User: This site on an Enterobacterales excisionase mixes nonpolar helical surface with closely spaced acids and bases. How can an antibody Fv cover the one while satisfying the other?

The target is: MQTIIQVETNDWVSEDLLMAVTGLKRGTITRARKLSWLLGREYKHISSDGDPKPHCEFMYNRKAVDDWIYAMKQPRVVID

The starting Fv is: VH: QVQLVQSGAEVKKPGASVKVSCKGSGYSLATGQLHWVRQAPGQRLEWIGEIVPILDKIYYNQKFKGRVTLTVDISASTAYMELSSLRSEDTAVYYCARLSVDLETLELTMVWGQGTLVTVSS VL: DVVMTQSPLSLPVTPGEPASISCRSSQSLVDEDGSSSVNWYLQKPGQSPQLLIYGKSIRVSGVPDRFSGSGSGTDFTLKISRVEAEDVGVYYCMQLGDDQNTFGQGTKVEIK

Backbone model:
Amino acid sequence: MQTIIQVETNDWVSEDLLMAVTGLKRGTITRARKLSWLLGREYKHISSDGDPKPHCEFMYNRKAVDDWIYAMKQPRVVID
Amino acid sequence: QVQLVQSGAEVKKPGASVKVSCKGSGYSLATGQLHWVRQAPGQRLEWIGEIVPILDKIYYNQKFKGRVTLTVDISASTAYMELSSLRSEDTAVYYCARLSVDLETLELTMVWGQGTLVTVSS
Amino acid sequence: DVVMTQSPLSLPVTPGEPASISCRSSQSLVDEDGSSSVNWYLQKPGQSPQLLIYGKSIRVSGVPDRFSGSGSGTDFTLKISRVEAEDVGVYYCMQLGDDQNTFGQGTKVEIK
Repeated sequence: MQTIIQVETNDWVSEDLLMAVTGLKRGTITRARKLSWLLGREYKHISSDGDPKPHCEFMYNRKAVDDWIYAMKQPRVVID
Repeated sequence: QVQLVQSGAEVKKPGASVKVSCKGSGYSLATGQLHWVRQAPGQRLEWIGEIVPILDKIYYNQKFKGRVTLTVDISASTAYMELSSLRSEDTAVYYCARLSVDLETLELTMVWGQGTLVTVSS
Repeated sequence: DVVMTQSPLSLPVTPGEPASISCRSSQSLVDEDGSSSVNWYLQKPGQSPQLLIYGKSIRVSGVPDRFSGSGSGTDFTLKISRVEAEDVGVYYCMQLGDDQNTFGQGTKVEIK
């Protein structure tokens, strides 16, 4: 039996970098965490001791956030 | 290599409109953020607005009271800023700038156009 | 409706010495998560502006490590640990709001 080890790119970015990548505003990100995003999918707490606490800094999965943005996008025009 | 090239200098009369173009090369304008900033002679930088194509969002500095329109033509890789009802106070160098992040290195870059002098005189 | 106030407006410096530029906002710019939306720009004589610092303290790639940003709440600072001749120009702070961005007045740094 053979174990395959995959090396993943770093998908987790700070809020400031997420804002730069996506153009999302800080208020939008805060609301999305509370209303739309799932802990562990689009965002997570960061803790140096592995025990996240309230008000810990957040990290964001840039690919998951991009998927969320794409899912909101609608085709603008249907050509006759 | 990302580059932004703006249209040439303009001389306008009060009450006219101006449309400044900002052409990008080496990438699609569908990603990143496009900002417009102006600077009157000897004055501070003034933010005009931004357009974020992936979000279909446009933000304007309220000072311009609906006189400014930002657009992007993705197929032509060109952004536009139109300022109407020009006044002498609108004499300035107008800059476009693109904020983006290289998704492989996660390096943030901001690339600026060379500026476009718009002179409004009677 | 945030106002950014820079101090000083003119800063003559001797090469090799430190410099410090203050920027104060009329409203707190830090949320419960400790993040801040303040950028710093440099406009060298005759050039387009350039972004130096984003997120109050994060240097853009290629910006020398003698530049550092800090601050919280309403008070933000850009420091240059050892000024070089190439550092002359006008420095601007800018706050990034949800729908409005606002520059400070600028601080002209020049060699005395």

Reply: In the starting design, the VH CDR-H3 loop covers the target's Leu17, Ala20 and Val21, while VL CDR-L1 faces its charged Glu15, Arg26 and Arg33. None of these binders has been made or tested; structures and binding effects alike are predictions.

Numbering runs sequentially along each chain, not by an antibody scheme. Binder residues carry VH or VL, and the rest are the target's. Each step edits the template, the best design so far.

User: The first step combines VL S35E and VL D98W. VL Ser35 hydrogen-bonds to Glu15 and Arg26, while VL Asp98 touches Lys25 and bonds to the Gly27 backbone. Which way does affinity move?

Reply: Downward, by prediction, so the template stays. The variant cannot be placed reliably on the target. A glutamate near Glu15 might be repelled, but the bulky tryptophan could equally be responsible.

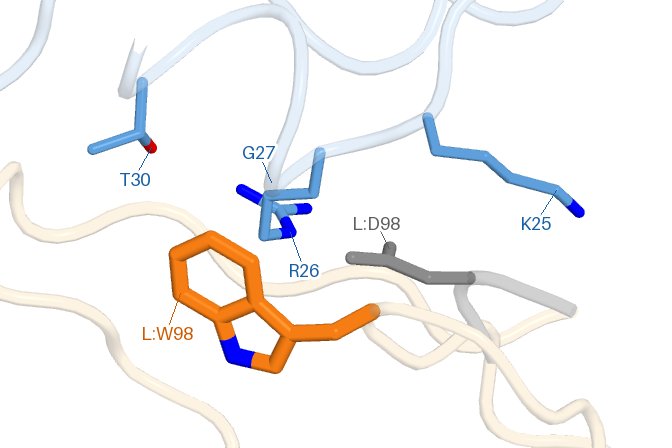
VL D98W is shown near Lys25, Arg26 and Gly27, with the old side chain gray, the new one orange and target residues blue. Throughout, dashed lines are the polar contacts of just the one model drawn; the text counts only contacts that most of the models share.

User: VH Tyr59 in CDR-H2 rests against Lys25. Tell me whether VH Y59D binds better or worse than the template.

Reply: Worse, as modelled, and no trustworthy structure emerges. An acid beside lysine sounds attractive, but the short aspartate probably cannot replace the ring's packing against the lysine's hydrocarbon chain.

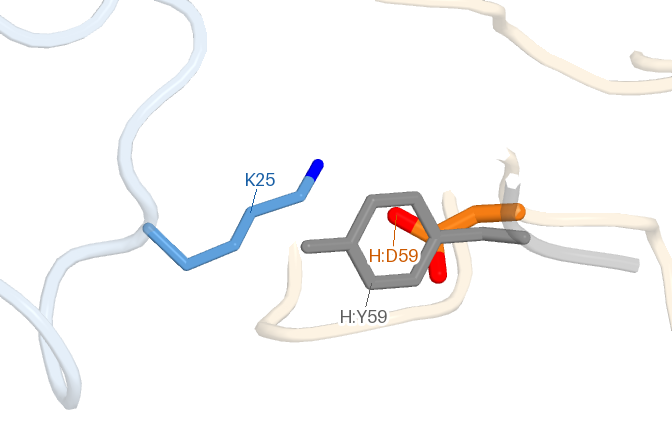
VH Y59D is shown beside Lys25.

User: VL S35H replaces the serine that bonds to Glu15 and Arg26. Is it likely to hurt the interaction?

Reply: No, it is predicted to help greatly, and this becomes the template. VL His35 hydrogen-bonds to both Glu15 and Glu57 and lies against the latter, giving up the Arg26 bonds. VH Leu103 also gains contact with Val21. The imidazole plausibly spans two acids that serine is too short to bridge.

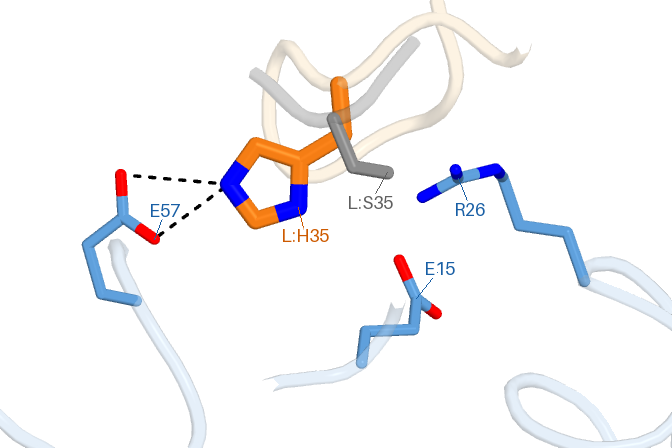
VL S35H is shown with Glu15, Arg26 and Glu57.

User: VH Asp56 forms a salt bridge with Lys73, and VL Gly55 in CDR-L2 grazes Asp16. Would you expect VH D56E with VL G55P to destabilise the complex?

Reply: No, stability likely stays the same, and so does the template. The proline meets Asp16 and Met19, but the glutamate hardly engages Lys73. CDR-L1 gains contacts while CDR-H3 loses some with Val13 and Ala20, so the changes may cancel.

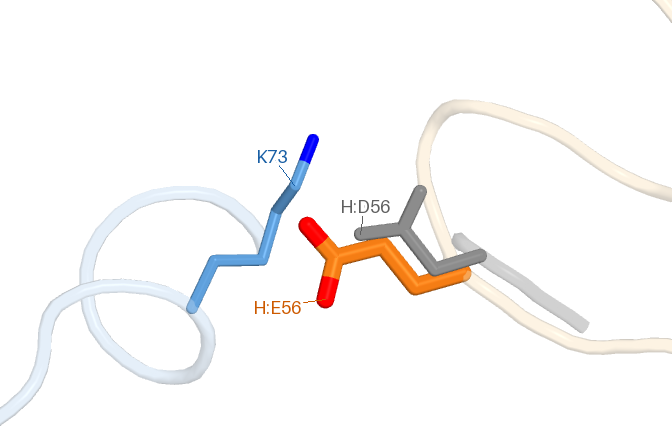
VH D56E is shown beside Lys73.

User: VL Asp33 pairs with Arg33, touches Phe58 and sits near Glu15. Would VL D33V improve our hit, together with VH D56W at the Lys73 bridge?

Reply: No, it is a predicted setback. The valine keeps Phe58 and the tryptophan finds Arg76, but both salt bridges go, as does the backbone bond from VH Ile54 to Lys73. The new packing apparently does not repay these losses.

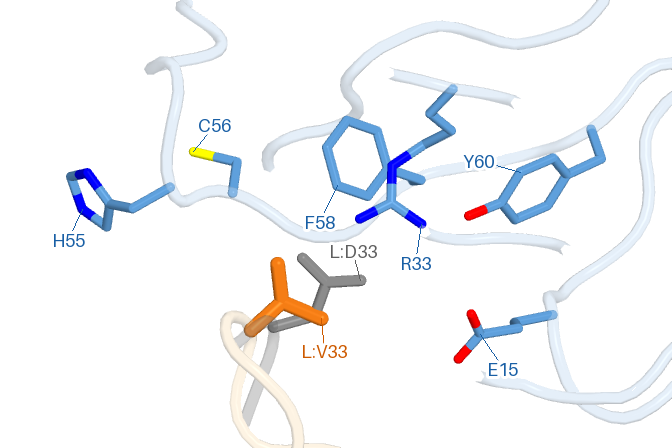
VL D33V is shown among Glu15, Arg33 and Phe58.

User: VH Glu50 bridges to Lys25, and VL Asp31 to Arg26, close to Glu15. Where does affinity go with VH E50D and VL D31W?

Reply: Nowhere much, in the prediction, so neither edit is kept. The shorter acid scarcely reaches Lys25, while the tryptophan covers Arg26 and Gly27. VL His35 loses its hydrogen bonds and VL Asp33 its bridge. Added packing and less repulsion from Glu15 may offset that.

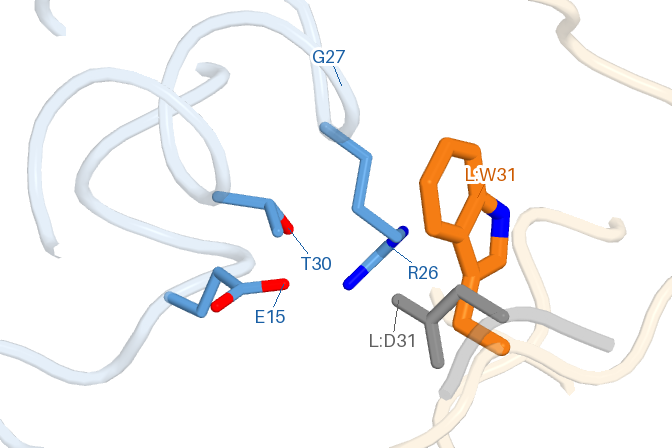
VL D31W is shown with Glu15, Arg26 and Gly27.

User: VH D56Y removes the acid paired with Lys73, and VL G55K replaces the glycine next to Asp16. Is binding better or worse?

Reply: Far worse, by prediction. Without a dependable bound structure, contacts cannot explain it. Losing the bridge may matter, or lysine may fit poorly in a spot that also lies near Arg26.

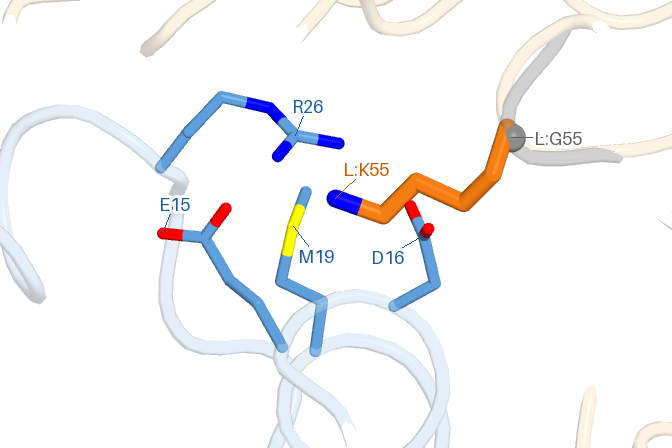
VL G55K, laid onto the earlier design's pose, is shown with Glu15, Asp16, Met19 and Arg26.

User: VH Tyr59 leans on Lys25, and VL Ser36 just brushes Arg26. Are VH Y59F and VL S36M likely to hurt?

Reply: No, the interaction probably stays the same, and the template stands. Phenylalanine preserves the Lys25 contact, suggesting that the ring matters more than the hydroxyl. VL Met36 bonds to Arg26 through its backbone, while the salt bridges to Arg26 and Lys73 disappear.

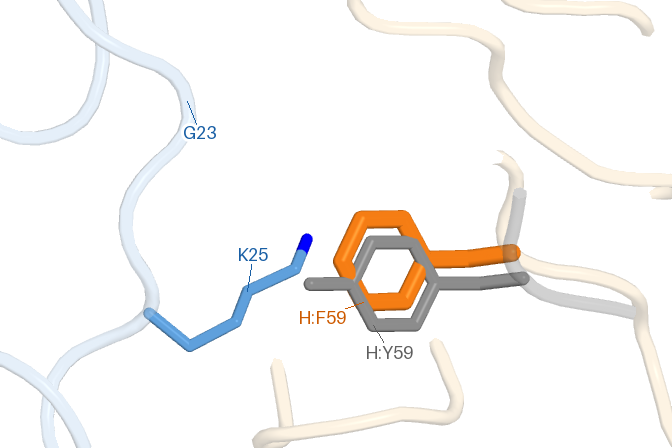
VH Y59F is shown with Gly23 and Lys25.

User: VH Val101 nestles against Leu17, Ala20 and Val21, and VL Asp31 pairs with Arg26. Would VH V101W with VL D31N destabilise the complex?

Reply: Yes, it is likely to be severely destabilised, and no convincing binding arrangement appears. Tryptophan may be too large for the valine's place against the helix, although the asparagine also removes a charge.

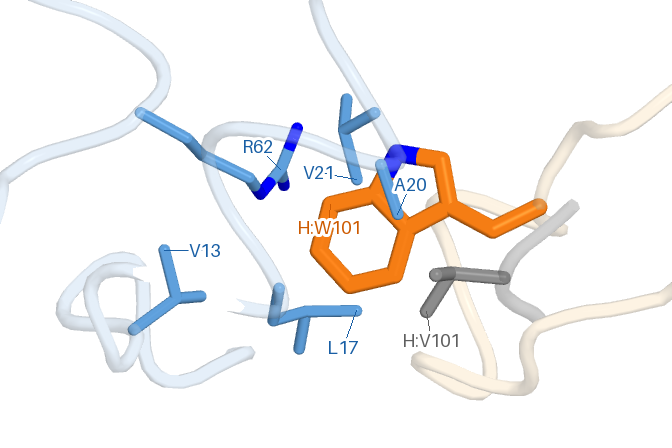
VH V101W is shown with Leu17, Ala20 and Val21.

User: The framework residue VL Tyr54 contacts Asp16, which VL Gly55 only skims. Would swapping the template for VL Y54F plus VL G55D be an improvement?

Reply: No, the models show a setback. The phenylalanine touches Ala20 instead, and VH Leu108 loses that contact. The new aspartate bridges to Arg26 but presses against Asp16, so repulsion may outweigh the new pairing.

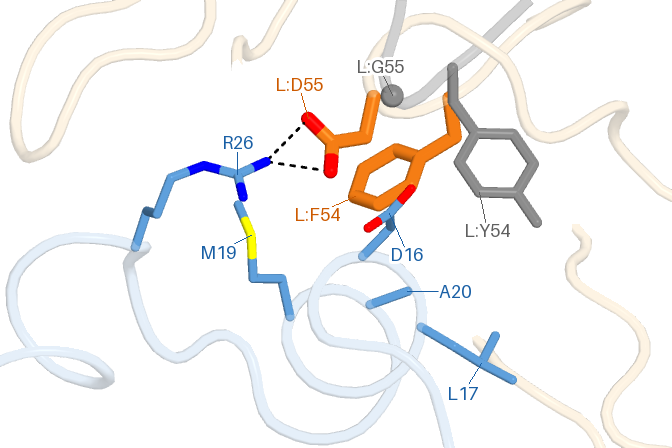
VL Y54F and VL G55D are shown with Asp16, Ala20 and Arg26.

User: VL Asp33 engages Arg33 and Phe58, and VL His35 holds Glu15 and Glu57. In which direction do VL D33W and VL H35Y move affinity?

Reply: Downward, as computed. The tryptophan lies on Cys56 and Phe58. The tyrosine touches Glu15 and Arg26 and bonds to the Phe58 backbone. These larger rings seem a poor exchange for the salt bridge and the bonds to both glutamates.

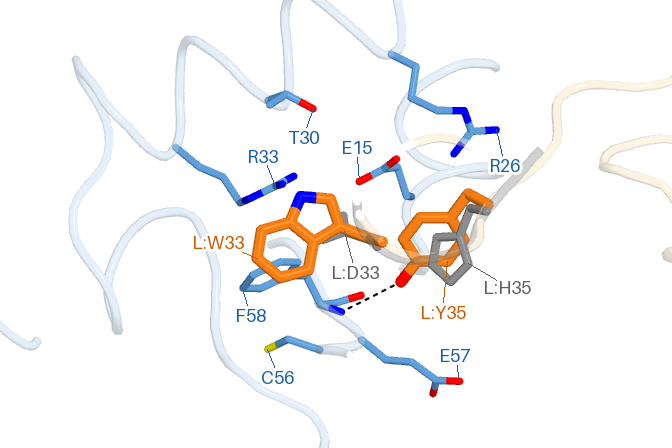
VL D33W and VL H35Y are shown with Glu15, Arg33, Glu57 and Phe58.

User: VL H35D alone replaces that histidine between Glu15 and Glu57. Does it bind better or worse than the template?

Reply: Worse, in the prediction. The aspartate makes only a backbone bond to Arg26, and VL Asp31 no longer lies against that arginine. Two target acids probably favor a hydrogen-bond donor over another carboxylate, which also fits the earlier glutamate variant.

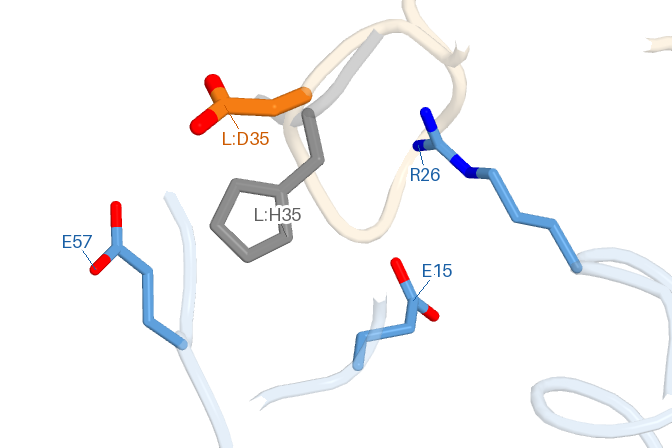
VL H35D is shown with Glu15, Arg26 and Glu57.

User: In CDR-H2, VH Ile54 touches Thr22 and bonds through its backbone to Lys73. VH Leu55 covers Thr22, Gly23, Leu24 and Ile69. Are VH I54R and VL-independent partner edit VH L55N likely to hurt?

Reply: No, they are expected to help, and both enter the template. The arginine keeps the backbone bond and forms a salt bridge with Asp66, while the asparagine bonds to the Thr22 backbone. VH Leu103 leaves Val21 for Thr9 and gains backbone bonds to Asn10. These polar links plausibly outweigh the lost packing, though neither edit can be credited alone.

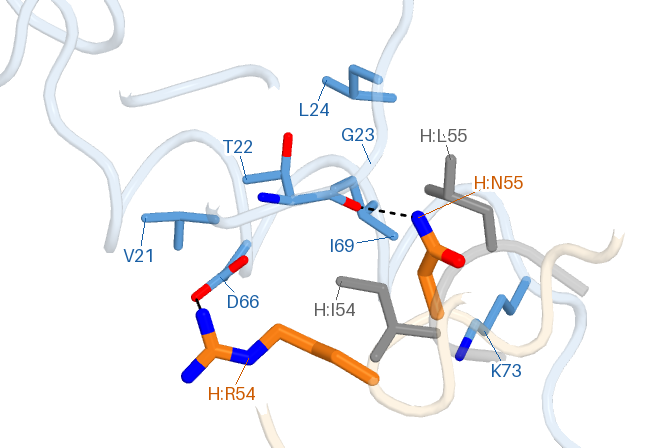
VH I54R and VH L55N are shown with Thr22, Asp66, Ile69 and Lys73.

User: VH Leu103 now sits against Thr9 and Arg62, its backbone bonded to Asn10. Would you expect VH L103Y to destabilise the complex?

Reply: Yes, it likely does. The tyrosine touches Val21 and Arg62 and retains a bond to Asn10, but loses Thr9 and the backbone-to-backbone pairing. The larger ring may push the loop out of register.

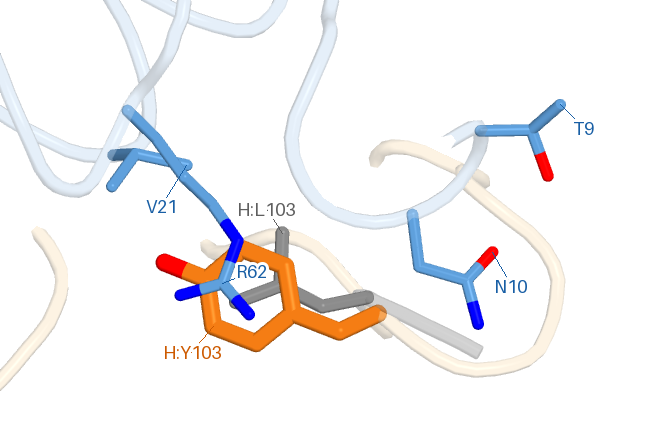
VH L103Y is shown with Thr9, Asn10, Val21 and Arg62.

User: VH L103E changes that same leucine, and VL D31Y replaces an acid lying against Arg26 near Glu15. Would this pair improve our hit?

Reply: No, a setback is predicted. The tyrosine keeps the Arg26 contact, but the glutamate hardly meets Arg62, and the backbone bonds to Asn10 vanish there and at VH Glu104. That again suggests leucine helps seat the loop, though the VL edit may contribute.

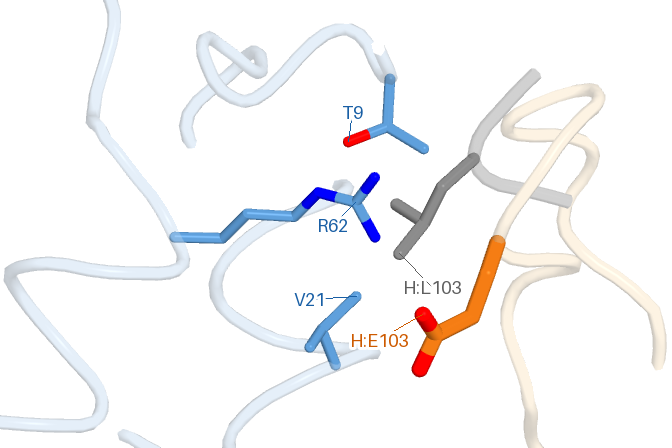
VH L103E is shown with Thr9, Val21 and Arg62.

User: VH Asn55 bonds to the Thr22 backbone, and VL Asp33 bridges to Arg33. Which way does affinity move with VH N55Y and VL D33L?

Reply: Upward, as modelled, so both join the template. The tyrosine lies across Thr22, Asp66, Ile69 and Tyr70 and hydrogen-bonds to Asp66, while VH Arg54 shifts its backbone bond from Lys73 to Tyr70. The leucine trades the salt bridge for contact with Phe58. Broader packing may explain the gain, but the edits' shares are unknown.

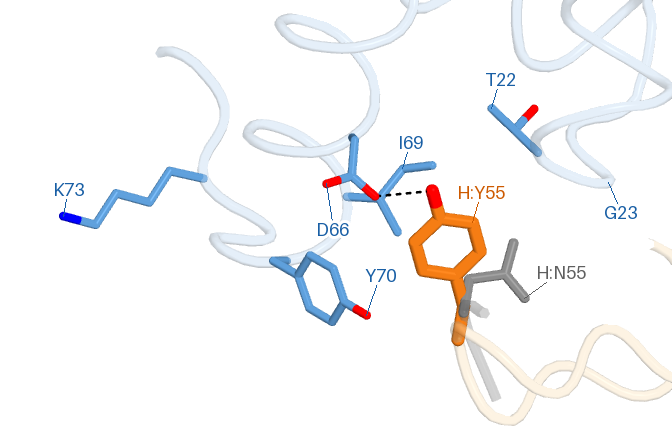
VH N55Y is shown with Thr22, Asp66, Ile69 and Tyr70.

User: Which design comes out best overall?

Reply: The one carrying VH I54R, VH L55Y, VL D33L and VL S35H, which is predicted to bind far better than the start, with a confidently modelled interface.

Its sequence is: VH: QVQLVQSGAEVKKPGASVKVSCKGSGYSLATGQLHWVRQAPGQRLEWIGEIVPRYDKIYYNQKFKGRVTLTVDISASTAYMELSSLRSEDTAVYYCARLSVDLETLELTMVWGQGTLVTVSS VL: DVVMTQSPLSLPVTPGEPASISCRSSQSLVDELGHSSVNWYLQKPGQSPQLLIYGKSIRVSGVPDRFSGSGSGTDFTLKISRVEAEDVGVYYCMQLGDDQNTFGQGTKVEIK

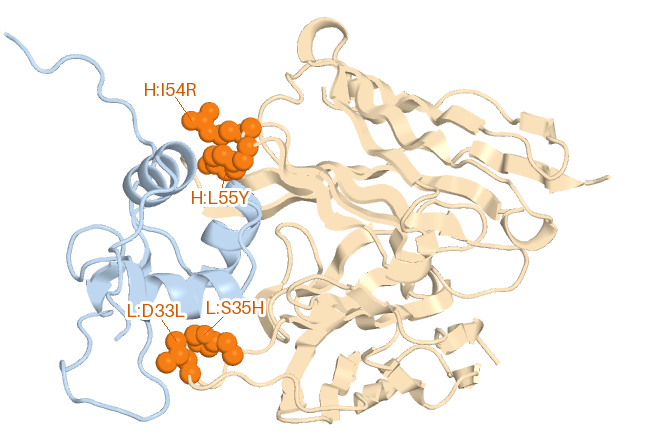
The whole final complex is shown with the target pale blue, the binder pale orange and side chains that differ from the start as orange spheres.

User: What does this target want from a binder?

Reply: The predictions most clearly favor VL His35, bridging Glu15 and Glu57. They also favor VH Arg54 and VH Tyr55, a base and a hydrogen-bonding ring around Asp66 and Tyr70, and they accommodate VL Leu33 on Phe58, with VL Glu32 pairing with Arg33 and Lys34. Those three substitutions are supported only by paired edits.

In CDR-H3, they favor aliphatic side chains: VH Val101 and nearby leucines over Leu17, Ala20 and Val21, and VH Leu103 where the backbone pairs with Asn10. VH Gln33 bonds to the Met19 and Ala20 backbone, and Lys25 appears suited by an aromatic ring at VH 59, with VH Glu50 alongside.

They disfavor acids at VL 35 and VH 59 and tyrosine at VH 103. Less certainly, they disfavor an acid at VH 103, large rings at VH 56 or VH 101, and either charge at VL 55. On so mixed a surface, a new charge apparently has to suit all its neighbours and repay any packing it displaces.